# A minibinder and its variants against an isochorismatase family protein

The starting design is a 63-residue minibinder that rests two helices and several loops against an isochorismatase family protein from Actinomycetes.

Target sequence: MTNALLLIDLQHGMCAPDGLLAASGIPAEVERRGVLDNARTALSAAREAGDTVIFVRLAFEKNFVNRTNRTSRFDDHEAAGRYVRGSQETDLYGGLVPQGDEALLNKGSVSAFPSTTLASLLDRNGVTSLTLAGVATHLAVESTAREAADRGFAVTVLEDACAGPAALHEHSVGQVLPGFAQVTSVAKWIGDR

Starting binder: MYPDPDEFSLEQLRRIVAAYDEAFINPDSPYSPDGGIPMKPEMAEYYERLKRALREAEERAAA

The two are predicted to dock like this:
Amino acid sequence: MTNALLLIDLQHGMCAPDGLLAASGIPAEVERRGVLDNARTALSAAREAGDTVIFVRLAFEKNFVNRTNRTSRFDDHEAAGRYVRGSQETDLYGGLVPQGDEALLNKGSVSAFPSTTLASLLDRNGVTSLTLAGVATHLAVESTAREAADRGFAVTVLEDACAGPAALHEHSVGQVLPGFAQVTSVAKWIGDR
Amino acid sequence: MYPDPDEFSLEQLRRIVAAYDEAFINPDSPYSPDGGIPMKPEMAEYYERLKRALREAEERAAA
């Protein structure tokens, strides 16, 4: 079984108290849930085990050519110039940065798959199991988990390394994600490996 | 939410504590910007509980 750890959207705009999503409550939940500490623990464990480690962030090219999502939410991003690569809001946050040859993927979609080389990267590394951490639980994490399951990966979500608005996080981890992923904690995930 | 350390076997506790040691205590860790990111108080408390559970499990196995 070859595993990849995927760290999703752990970036300034979404996690920092002064980031773009500050008013959403997501940065407050990242702090309250200890997401960054839990993600650091998972990252350390993944590196020690020799897992493929992949960082994904929401980051548009300046001309938005990598944008695949055509919804009004993404229209608003484009109109406001949000999450353009090189901006502070795309900077990875909390010390969770690639080392060595670990990939950093810039997505223009909610799911990590349709706007990136993620699928071919996983295939090239022989990955059959995908472990997810990041924000938001009910959006990028859930969409990526659902798509990965449909693509035939064994999917694990590290819920204490994920955050979203509290009620939406709880719904996602309790009611939605268990239908297509194992939902667990970082400590239990490490202990079971 | 942190699972109760008493739910883990000795072998699980060994793996978990070793991972926390590597992530946060090892000054040569490649996973931190300066080799030692301070834990938040809640994580530090949980880490202490894990270490206590490990000590107790090792003592039981040695008895």

On the binder's first helix, Gln12, Arg15, Ile16 and Ala19 meet the target's C-terminal stretch, Ala187 to Arg193. The binder's Phe24, Lys40 and Met43 gather around target Asp37. All structures and binding effects here are computed, and none has been checked by experiment.

Each variant is compared with the parent sequence, the best design up to that point. Mutations are always in the binder.

## 1. Ala19Thr

Is Ala19Thr predicted to outperform the parent sequence at binding? No, they perform alike, and the parent stays. Ala19 lies against target Ile190. Threonine adds bulk and a hydroxyl, but the variant cannot be placed reliably, so its contacts are unknown.

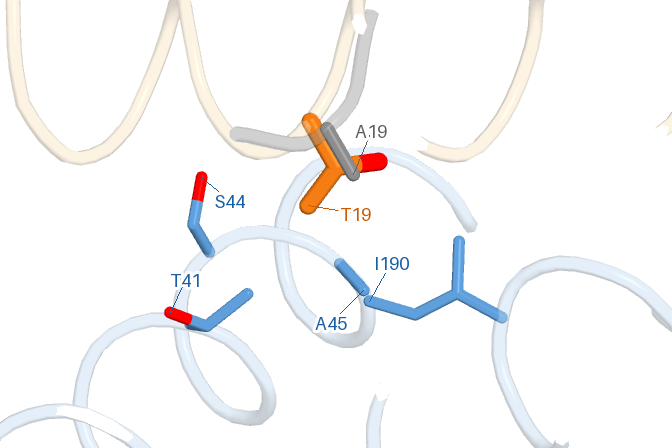
Ala19Thr, old side chain in gray and new in orange, with target Thr41, Ser44, Ala45 and Ile190 in blue. Each close-up shows one of several predicted models, with close polar atoms joined by dashes; some don't hold up in repeat predictions, and the text doesn't count them.

## 2. Glu22Ser and Pro33Lys

In your view, do Glu22Ser and Pro33Lys improve predicted binding? No, it stays roughly where it was, and neither is kept. Glu22 sits close to the like-charged target Glu48, whereas serine drops the charge and hydrogen-bonds to target Ser44. Position 33 has no lasting contact either way. These contacts do not explain the lack of a gain.

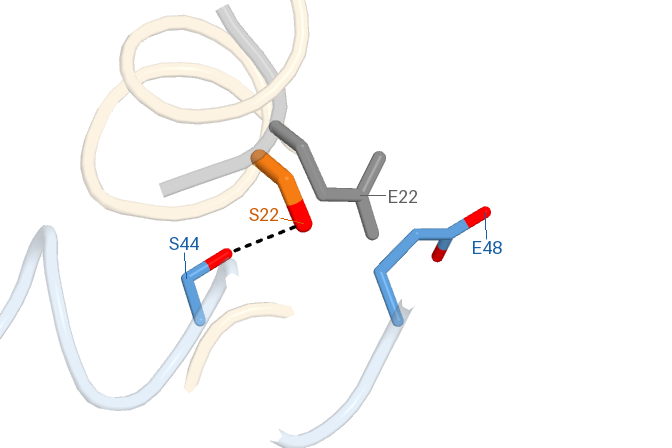
Glu22Ser with target Ser44 and Glu48.

## 3. Arg15Gly and Lys40Glu

Is Arg15Gly with Lys40Glu a predicted gain or loss for binding? Seemingly a loss. Arg15 hydrogen-bonds to the backbone of target Gly191, and Lys40 forms a salt bridge with target Glu31. The variant's placement is uncertain, but glycine may loosen the helix and glutamate may repel target Glu31.

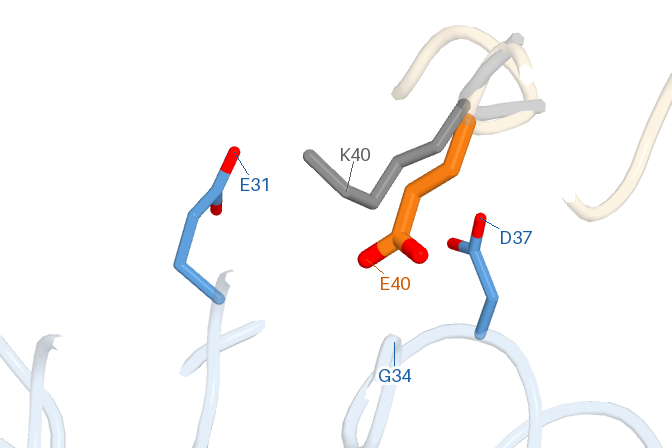
Lys40Glu, overlaid on the parent's pose, with target Glu31, Gly34 and Asp37.

## 4. Tyr2Asn and Ile16Phe

Would you agree that Tyr2Asn with Ile16Phe should make a better binder? The prediction disagrees: it binds worse. Tyr2 only grazes target Asn38 and Asp160, while Ile16 nestles against target Ala187, Ile190 and Gly191. A phenyl ring may be too large there, although no dependable model of the variant shows this.

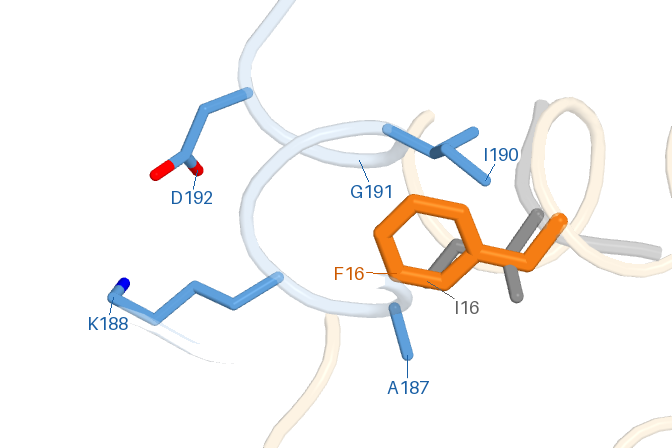
Ile16Phe, overlaid on the parent's pose, with target Ala187, Ile190, Gly191 and their neighbors.

## 5. Ile16Leu and Glu22Leu

Are Ile16Leu and Glu22Leu expected to make the binder stickier? No, less sticky. One moves the branch point of the side chain facing target Ile190, and the other puts a hydrophobic residue where Glu22 meets target Glu48. Either could fit poorly, but how this variant sits is unresolved.

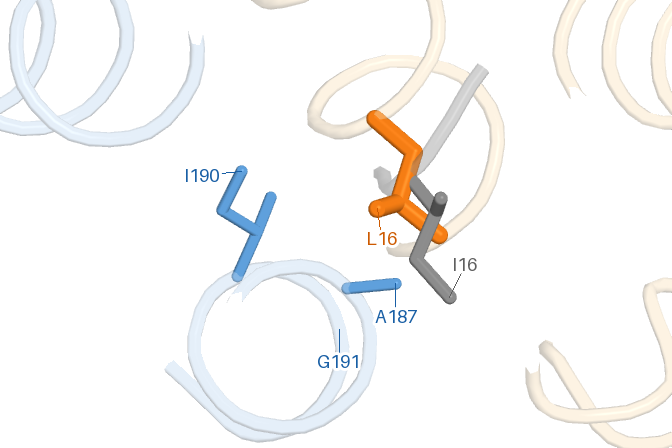
Ile16Leu with target Ala187, Ile190 and Gly191.

## 6. Glu22Asn and Glu42Val

Is Glu22Asn with Glu42Val predicted to outperform the parent sequence? Yes, by a wide margin, and both are carried forward. Asn22 replaces the like-charge pairing with hydrogen bonds to target Ser44 and Glu48. Val42 brushes target Arg32, Arg33 and Gly34, where glutamate had no stable contact. Elsewhere, binder Tyr2 gains a hydrogen bond to the backbone of target Arg33 and packing against target Asn38.

Charge relief alone seems insufficient, since the Glu22Ser variant brought no gain. Neither mutation can be credited separately.

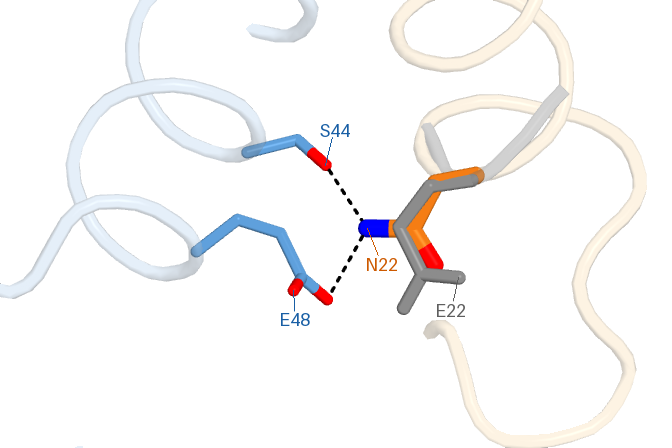
Glu22Asn with target Ser44 and Glu48.

## 7. Phe24Asn and Lys40His

Do you expect Phe24Asn and Lys40His to help the binder stick? No, predicted binding worsens. Phe24 lies against target Asp37 and Arg40, and asparagine gives up that packing. His40 trades the salt bridge with target Glu31 for a hydrogen bond to its backbone. Losing the aromatic ring is a plausible cause, though histidine may contribute.

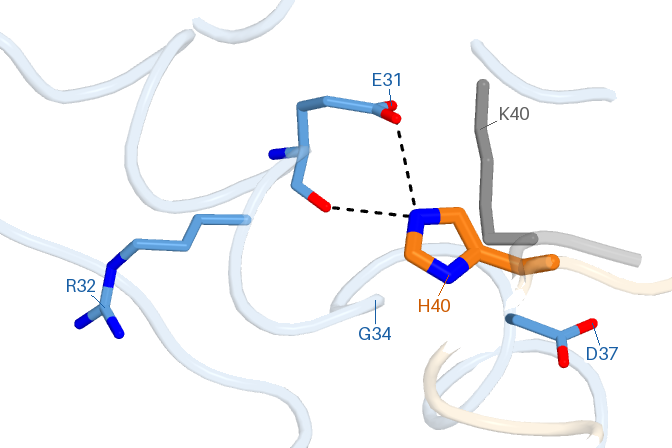
Lys40His with target Glu31, Arg32, Gly34 and Asp37.

## 8. Ile16Val and Tyr46Ile

Would you call Ile16Val with Tyr46Ile a gain or a loss? Seemingly a large loss in computed binding. Val16 still meets target Ala187 and Ile190 but no longer reaches Gly191, and Ile46 loses the tyrosine's contact with target Ala187. Shrinking both side chains probably leaves this patch poorly covered.

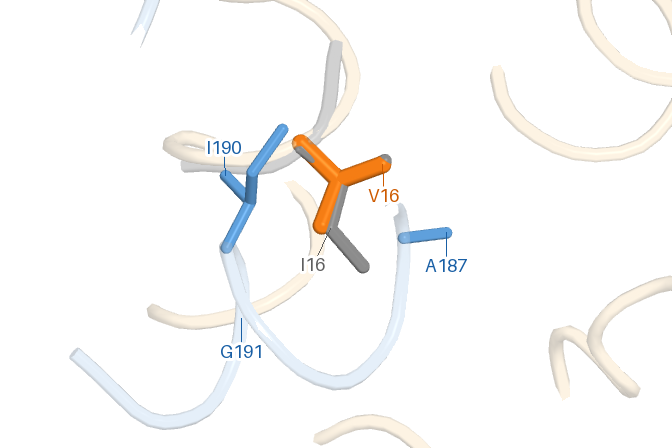
Ile16Val with target Ala187, Ile190 and Gly191.

## 9. Tyr31Phe and Lys40Val

Would you agree that Tyr31Phe with Lys40Val should make a better binder? The prediction agrees, and this variant becomes the parent sequence. Phe31 loses the tyrosine's hydrogen bond to the backbone of target Gly95, but keeps its packing on target Arg40 and Gly95 and adds Leu43, a neighbor that may suit the less polar ring.

Val40 gives up the salt bridge with target Glu31 while retaining the backbone hydrogen bond to target Asp37. The bridge therefore appears dispensable, at least alongside Phe31.

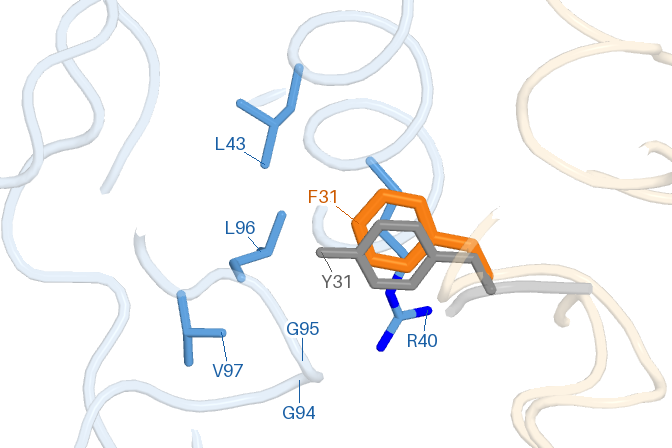
Tyr31Phe with target Arg40, Leu43 and Gly94 through Val97.

## 10. Met43Thr

Is Met43Thr expected to make the binder stickier? Yes, stickier, and it is carried forward. Methionine lies against target Asp37 and Asn38, whereas threonine both touches and hydrogen-bonds to Asp37. This mutation stands alone, so the gain is its own, plausibly because a short hydroxyl-bearing side chain suits an acidic neighbor.

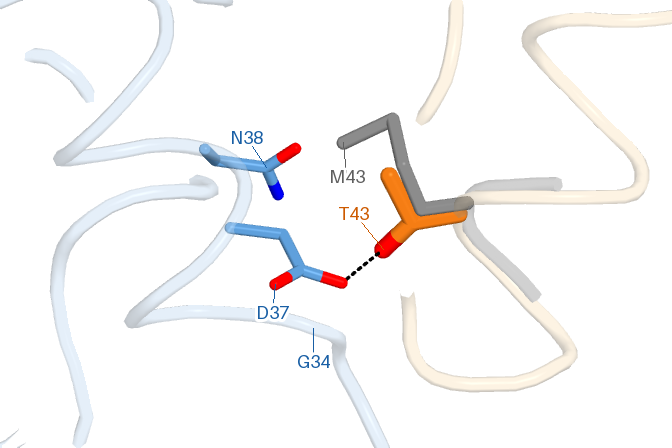
Met43Thr with target Gly34, Asp37 and Asn38.

## 11. Gln12Met and Met39Lys

Is Gln12Met with Met39Lys predicted to outperform the parent sequence? No, it falls far short. Met12 keeps contact with target Gly191 but loses glutamine's hydrogen bond to target Asp192. Position 39 goes from skimming target Asp37 to bonding with it through the binder's backbone. The lost bond at position 12 may matter more, though the lysine could carry its own cost.

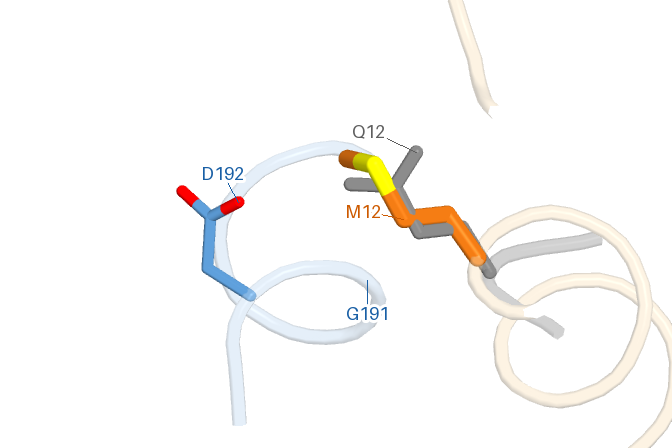
Gln12Met with target Gly191 and Asp192.

## 12. Phe8Tyr and Pro30Glu

In your view, do Phe8Tyr and Pro30Glu improve predicted binding? No, they worsen it. Tyr8 preserves the packing against target Ala187 and Lys188 and adds a hydrogen bond to the latter's backbone. Position 30 only grazes target Gln99 either way. The contacts leave the loss unexplained, though removing proline might loosen the binder's loop.

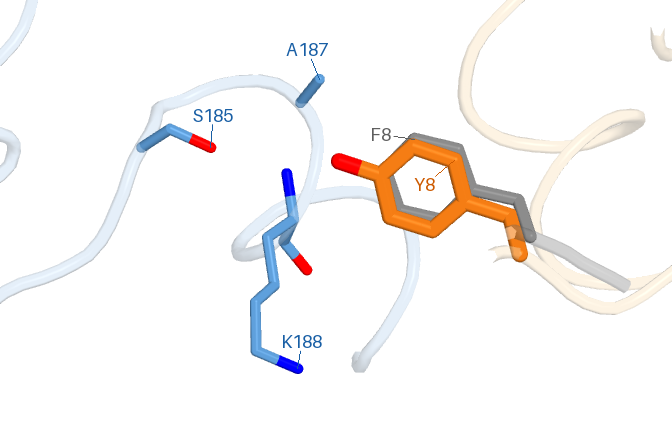
Phe8Tyr with target Ser185, Ala187 and Lys188.

## 13. Ile16Leu and Phe24Tyr

Is Ile16Leu with Phe24Tyr a predicted gain or loss for binding? Seemingly a loss. Leu16 keeps target Ala187 and Ile190 but misses Gly191, as valine did. Tyr24 exchanges packing on target Asp37 and Arg40 for hydrogen bonds to target Thr41 and the Asp37 backbone. The new bonds apparently do not repay the lost packing.

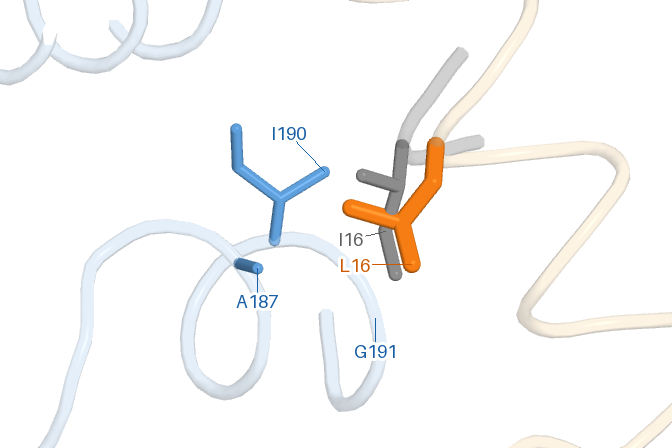
Ile16Leu with target Ala187, Ile190 and Gly191.

## 14. Asn22Pro

Would you agree that Asn22Pro should make a better binder? The prediction disagrees: it binds far worse. In this parent, Asn22 only lightly touches target Ser44 and Glu48, and proline holds no contact. Binder Phe24 also loses its packing on target Asp37 and Arg40. Proline lacks a backbone NH and probably distorts the first helix.

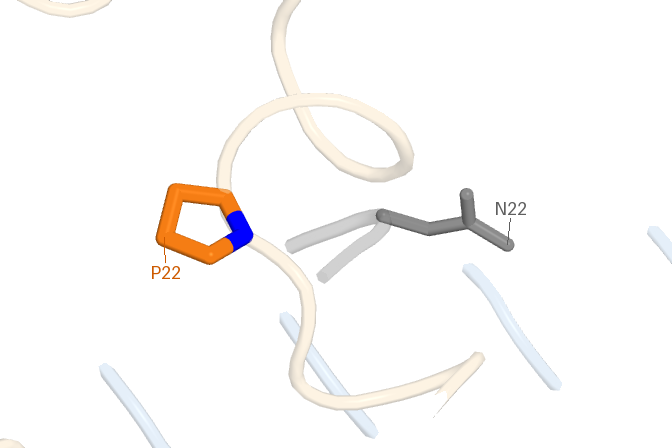
Asn22Pro, with the old binder overlaid on the new pose and no target residue near enough to draw.

## 15. Tyr2Leu and Met39Arg

Are Tyr2Leu and Met39Arg expected to make the binder stickier? No, less sticky. Tyr2 hydrogen-bonds to target Asn38 and the Arg33 backbone, while leucine rests against target Asp160 instead. Position 39 skims target Asp37 either way, but binder Thr43 loses its hydrogen bond to that residue. The missing bonds offer a likely explanation.

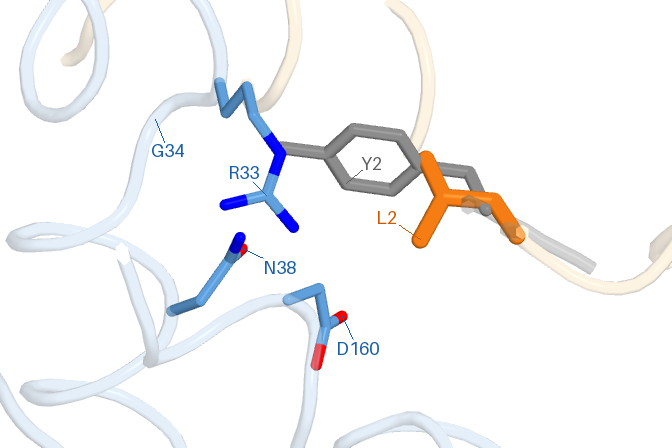
Tyr2Leu with target Arg33, Gly34, Asn38 and Asp160.

## What the target wants from a binder

The best design is variant 10, which carries Glu22Asn, Tyr31Phe, Lys40Val, Glu42Val and Met43Thr. It is predicted to bind far better than the start, with a confidently modeled interface.

Final binder: MYPDPDEFSLEQLRRIVAAYDNAFINPDSPFSPDGGIPMVPVTAEYYERLKRALREAEERAAA

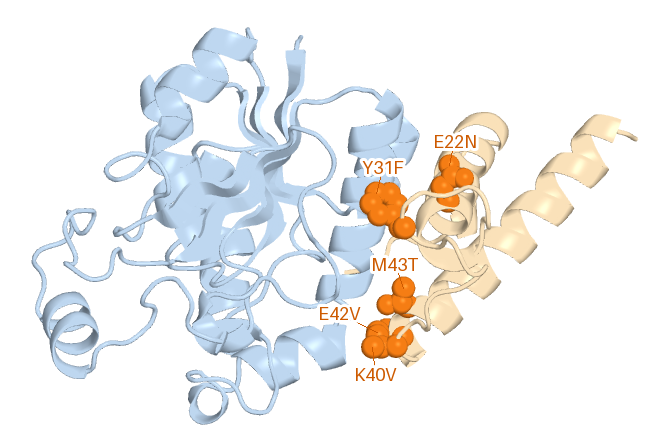
The final complex, target in pale blue and binder in pale orange, with side chains that differ from the start as orange spheres.

Along the target's C-terminal helix, the predictions favor hydrophobic cover from binder Phe8, Ile16 and Tyr46, with Gln12 and Arg15 supplying hydrogen bonds. Around target Asp37 to Leu43, they favor phenyl rings at binder positions 24 and 31, hydrogen bonds from Tyr2 and Thr43, and a backbone bond from position 40. They also favor neutral, polar Asn22 near target Glu48, in combination with Val42.

The predictions argue against proline at binder position 22. More tentatively, because these mutations come in pairs, they disfavor replacing Ile16 or Phe24, shrinking Tyr46, or putting nonpolar side chains at positions 2 and 12. An added hydrogen bond is no assurance of better predicted binding, especially when it costs existing packing.